# Nanobody substitutions against a Planococcus RimI-like enzyme

The nanobody covered a surface of strands, adjoining loops and a helix face on the ribosomal protein S18 acetylase RimI-like enzyme from Planococcus. Acidic side chains lay there beside aromatic and aliphatic ones. All structures and binding effects described here were computed, not measured.

Target sequence: MEDATGRMSREEAVQLLAYATSVEHAANEYDEYAASETMELYGFADRERVVGCIGAAFIQPSELKIRHIAVLPSARGKGYGKKMVEAIQEKLHPHSIIAETDREAVGFYRSIGFNVTSLGEKYPGVERFYCQLVK

Starting binder: QVQLQESGGGLVQAGGSLRLSCAASGSIVSTYRMGWYRQAPGKQRELVAVIMGSYTMYADSVKGRFTISRDNAKNTVYLQMDSLRPEDTAVYYCNAARRNSLGPGYWGQGTQVTVSS

The predicted pose of the binder on its target:
């Protein structure tokens, strides 16, 4: 799996972001990354096909927040989510990585070594989780 | 290929000041994420300061004492270090990384800063 950030098209990025947020919000999220000095969106390829993305924000010195992480449905089950987080660690050398997520995604963070804390229900029936990986 | 050259390290008494410089071999300082890291003996390398566009960030341990800046015309990044403490003793490394890229960044060879009590 290779860094494809420089060759990932807008259309590919928006498609991937829609899996992490929604079809309605994906283009706006892409535009926020493109305009930001503190957020970056990275693309990843398998055999020249862009299959995943990870969007990160610099929150504090040496602290990164994963804002979006997505893998194409056809490329899931190959450990690409973990590899993308590892690539962030190798590139940016953070002291910690954080994420806020829901019940459907929290298992992923737990499986790759994040400590997970419930934030309770922000809305009725919608539990949020704070996830943190400290090096 | 980018090459980075640090200078300005040395021995200084606690409470003193030093200014580190990082000269880059290309016109990249205005567009890359430029950073200073440090590594003390037996410790992991840690981020000290970063500058990206108009945005700067500092480690809590140096906030208010250290200032990162750049001169785009000279393609050089600086770290002004004031109110130095013995715990600031480390090798200081300049780092340059393309924005929106996961390729390995470029590192200088490092410059030693030693703060005596």

Numbering is sequential along each chain and follows no antibody scheme. Each mutant was made from and compared with the template, the best design up to that point.

## M57Q, A59V and G105R

These substitutions were a large loss for predicted binding. In CDR2, Met57 had rested against the target's Phe58, Gln60 and Pro61, and Ala59 had grazed Pro61. CDR3's Gly105 had no steady contact. The mutant could not be placed reliably. Polar glutamine may have suited that patch poorly, but its effect was not isolated.

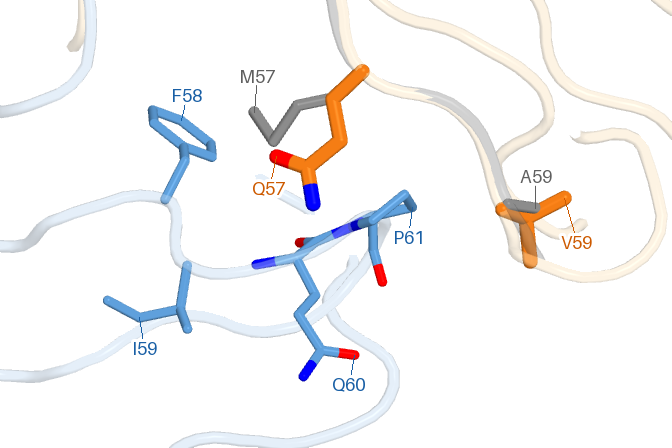
M57Q and A59V overlaid on the template's pose, with old side chains gray, new ones orange and target Phe58 to Pro61 blue. The close-ups each come from a single predicted structure, whose polar contacts are dashed; a bond that most other predictions lack is treated as absent in the text.

## S101R and G103L

Under this pair, the modelled interface became weaker. In CDR3, Ser101 and Gly103 had both hydrogen-bonded to the target's Asp3 and Lys91. Larger side chains may have disturbed that arrangement, although no dependable pose emerged to show it.

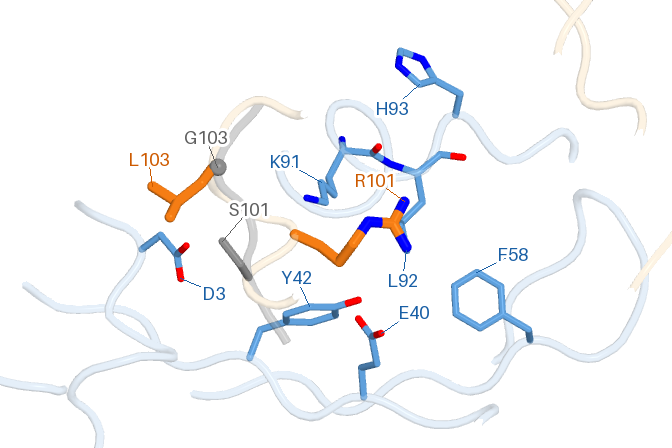
S101R and G103L overlaid on the template's pose, near target Asp3 and Lys91.

## N100P

When N100P was applied, predicted binding went down sharply. CDR3's Asn100 had lain against the target's Glu40 and formed a backbone hydrogen bond with it. Proline restricts the backbone and may have distorted this segment, as no convincing complex was found.

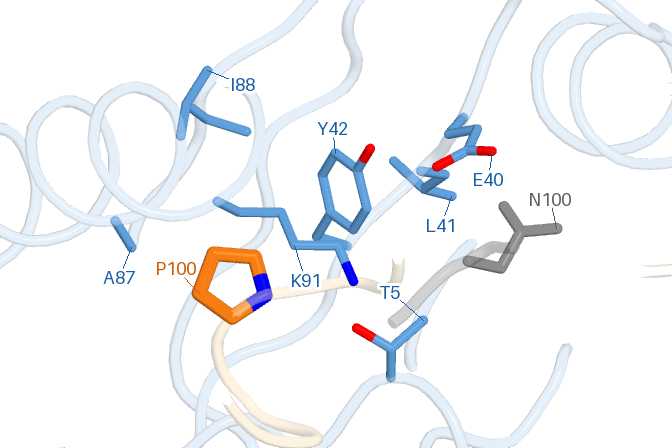
N100P overlaid on the template's pose, near target Glu40 and Tyr42.

## G53N, M57Y and N100I

Here the substitutions greatly lowered predicted binding. They replaced the binder's Gly53 beside target Glu37, Met57 on the Pro61 patch and Asn100 against Glu40. The mutant's placement was uncertain, and the loss could not be assigned to one change.

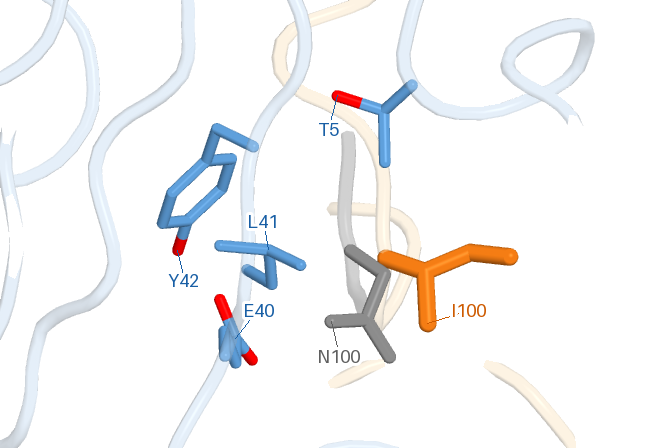
N100I with target Glu40 and Tyr42.

## L102M

L102M appeared inconsequential for predicted binding and was not retained. CDR3's Leu102 had nestled among the target's Asp3, Tyr42, Phe44, Ala87 and Lys91. Methionine kept these contacts and the backbone hydrogen bond to Asp3, and also reached Ile88. This largely hydrophobic pocket evidently accepted another nonpolar side chain of similar size.

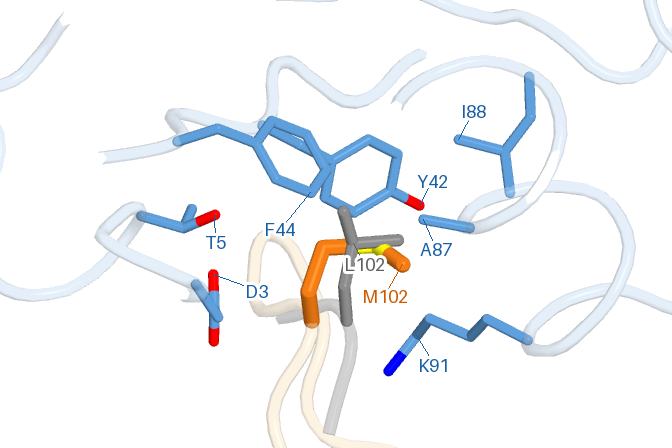
L102M among target Tyr42, Phe44, Ala87 and Ile88.

## M52L, S101R and L102F

Modelling this mutant suggested much poorer binding. The binder's Met52 had touched target Phe58, Ser101 had bonded to Asp3 and Lys91, and Leu102 had occupied the pocket. A rigid phenyl ring may have fitted badly there, but the combined changes and an unresolved pose left the cause open.

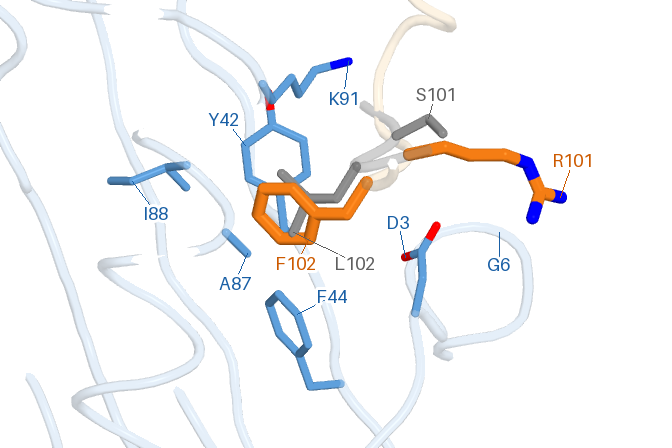
L102F and S101R with target Asp3, Tyr42, Phe44 and Lys91.

## Y55V and S101R

This pair was a gain for predicted binding and entered the template. In CDR2, Val55 kept tyrosine's contact with target Thr38 and added Glu37. Arg101 retained the backbone hydrogen bond to target Lys91 but lost serine's bond to Asp3, while the binder's Gly103 lost its bond to Lys91. Arginine may have suited the acidic surroundings, though no salt bridge appeared and neither substitution was tested alone.

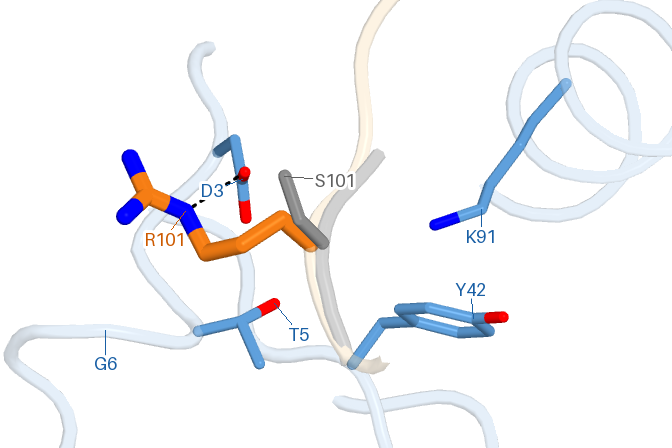
S101R with target Asp3, Gly6 and Lys91.

## N100V

Under N100V, the computed interface became far weaker. Replacing the asparagine that lay against target Glu40 again left no reliable pose. Valine, isoleucine and proline are all nonpolar and conformationally restrictive, so the position may have needed asparagine's polarity or its backbone freedom.

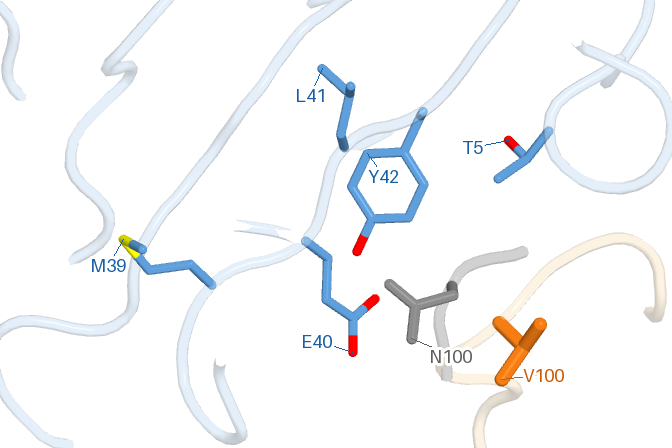
N100V overlaid on the template's pose, near target Glu40 and Tyr42.

## R98L

When R98L was applied, predicted binding stayed about flat, and the template was kept. CDR3's Arg98 had made a backbone hydrogen bond to target Lys91, whereas leucine had no lasting contact. The binder's Met57 gained target Ile59, and its Trp107 left His93. The lost contacts seemed dispensable or compensated.

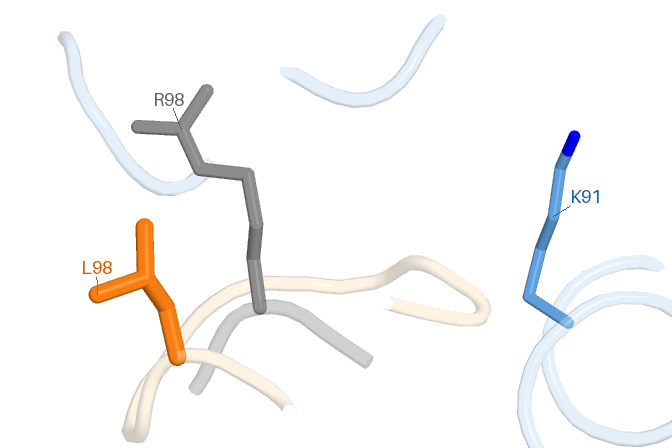
R98L with target Lys91.

## I28S, A97V and G103L

Here the substitutions raised predicted binding, and all were carried forward. In CDR3, Val97 packed against target Lys91, which alanine had only brushed, and Leu103 settled against Asp3. Position 28 in CDR1 made no steady contact before or after. Added packing was a plausible, unisolated cause. The template now held both Arg101 and Leu103, a pair that had been unfavorable in the starting design, so their effect apparently depended on the other substitutions.

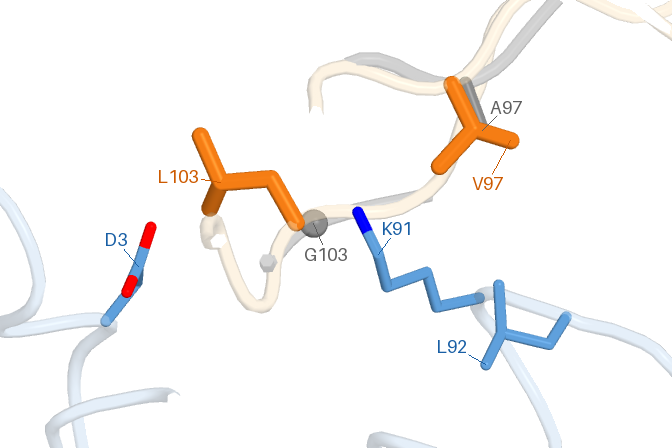
G103L and A97V with target Asp3, Lys91 and Leu92.

## G53P

G53P appeared neutral for modelled binding and was not adopted. Proline lay against target Glu37, which glycine had scarcely reached, and the binder's Met52 and Val55 also gained contacts there. However, Met52 left target Phe58, and CDR3's Arg99 lost hydrogen bonds to the backbone of Ser36 and Glu37. These changes may have cancelled out.

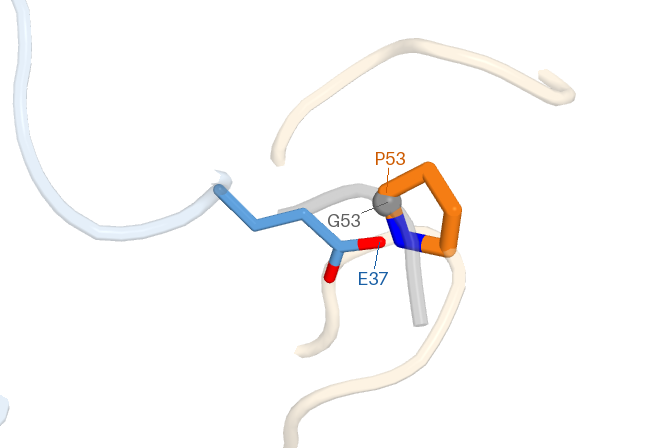
G53P with target Glu37.

## R99N and P104W

Evaluating this pair suggested far poorer predicted binding. The binder's Arg99 had formed a salt bridge with target Glu40 and bonded to the backbone of Ser36 and Glu37, while Pro104 had skimmed Lys91. No credible pose remained. Asparagine lacks arginine's reach and charge, but exchanging proline for bulky tryptophan could equally have disrupted CDR3.

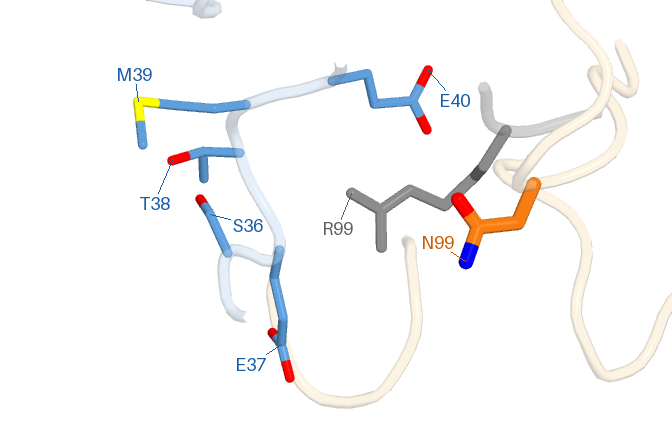
R99N with target Ser36, Glu37 and Glu40.

## T31N

T31N was a gain for computed binding and joined the template. Neither residue at this CDR1 position touched the target steadily, so the effect was presumably indirect. The binder's Leu47, Val50 and Pro104 gained packing against target Ser62, Pro61 and Lys91, respectively, while Arg99 lost its hold on Ser36 and Glu37. The contacts did not explain why this shift occurred.

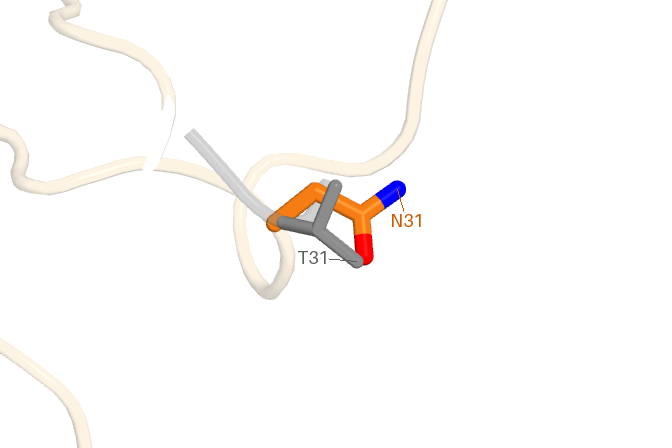
T31N, with no target residue near enough to be drawn.

## G53N and L102M

Under these substitutions, the predicted interface became much weaker. The binder's Asn53 and Met102 gained backbone hydrogen bonds to target Glu37 and Asp3, respectively, and Val55 also engaged Glu37. However, Met102 lacked leucine's contact with target Leu92, and the binder's Val50, Met52 and Met57 lost Pro61, Phe58 and Ile59. New polar contacts apparently did not make up for lost hydrophobic packing. The earlier neutrality of L102M cast suspicion on G53N, although the template had since changed.

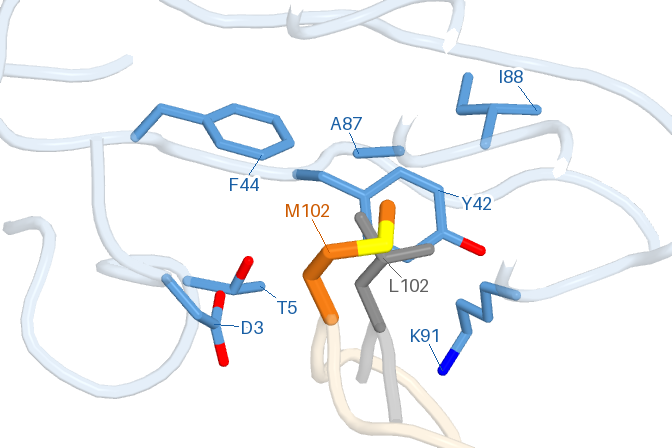
L102M with target Asp3, Tyr42, Phe44 and Ile88.

## M57F and R99H

When this pair was applied, expected binding fell steeply. The binder's Met57 had stretched along target Ile59, Gln60 and Pro61, whereas Arg99 by now only grazed Ser36, Glu37 and Glu40. The mutant had no well-defined pose. Methionine's flexible, nonpolar chain may have suited its patch better than glutamine or an aromatic ring, but it was never replaced alone.

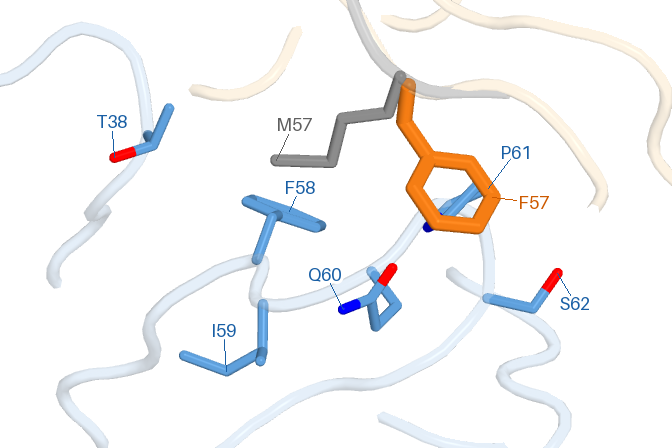
M57F overlaid on the template's pose, near target Ile59, Gln60 and Pro61.

## R33Y

Here R33Y lowered predicted binding severely. CDR1's Arg33 had lain against target Phe58, and the tyrosine mutant could not be positioned with confidence. Arginine can lay its charged group over an aromatic ring, an arrangement that the stiffer, neutral tyrosine may not have reproduced.

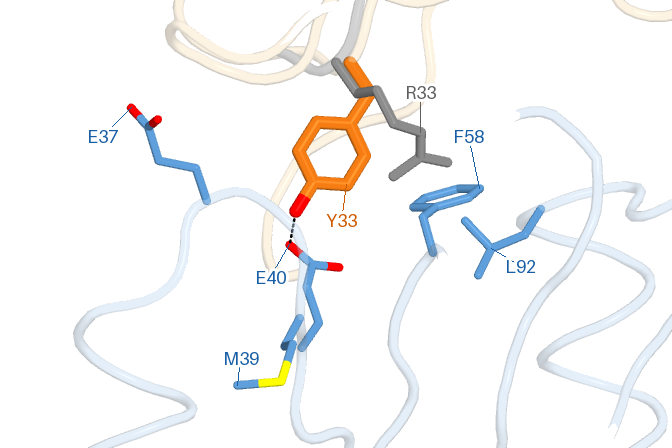
R33Y with target Glu37, Glu40 and Phe58.

## L102Q

L102Q appeared highly detrimental to modelled binding. Leucine had contacted the target's Tyr42, Phe44, Ala87, Ile88, Lys91 and Leu92, and glutamine yielded no trustworthy pose. Since similarly sized methionine had been tolerated alone, the cost of burying a polar amide was the likely cause.

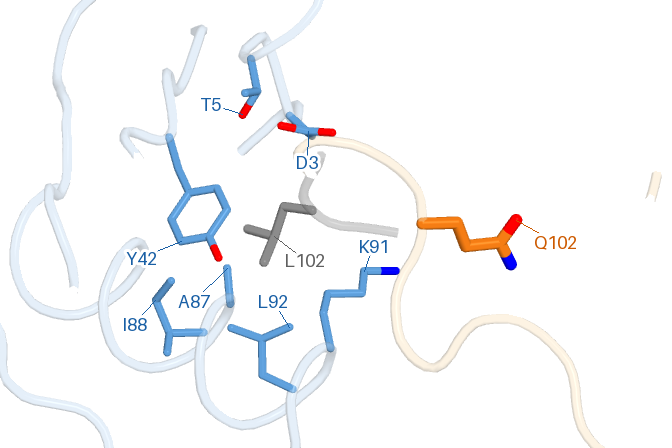
L102Q overlaid on the template's pose, near target Tyr42, Ile88 and Leu92.

## The final design and the target's preferences

The best design was the T31N mutant, which also carried I28S, Y55V, A97V, S101R and G103L. It was predicted to bind far better than the starting nanobody, and its interface was modelled with confidence.

Final binder: QVQLQESGGGLVQAGGSLRLSCAASGSSVSNYRMGWYRQAPGKQRELVAVIMGSVTMYADSVKGRFTISRDNAKNTVYLQMDSLRPEDTAVYYCNAVRRNRLLPGYWGQGTQVTVSS

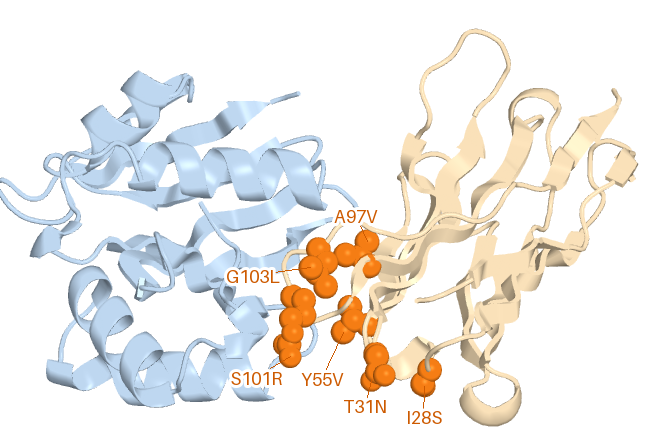
The final complex, with the target pale blue, the binder pale orange and side chains that differ from the start as orange spheres.

The predictions favored a CDR3 with leucine at 102, in the target pocket around Tyr42, Phe44 and Ile88, and asparagine at 100, against Glu40. A second patch paired the binder's Arg33 and Met52 with target Phe58, and its nonpolar Leu47, Val50 and Met57 with the surface around Pro61. The binder's Ser54, which was never varied, hydrogen-bonded to target Glu37. Asparagine was favored at 31 despite making no steady contact, while valines at 55 and 97, arginine at 101 and leucine at 103 were favored only within combinations.

The predictions most clearly disfavored proline or valine at binder position 100, glutamine at 102 and tyrosine at 33. With less certainty, because other substitutions accompanied them, they also argued against asparagine at 53, phenylalanine at 102 and replacing Met57 or Arg99.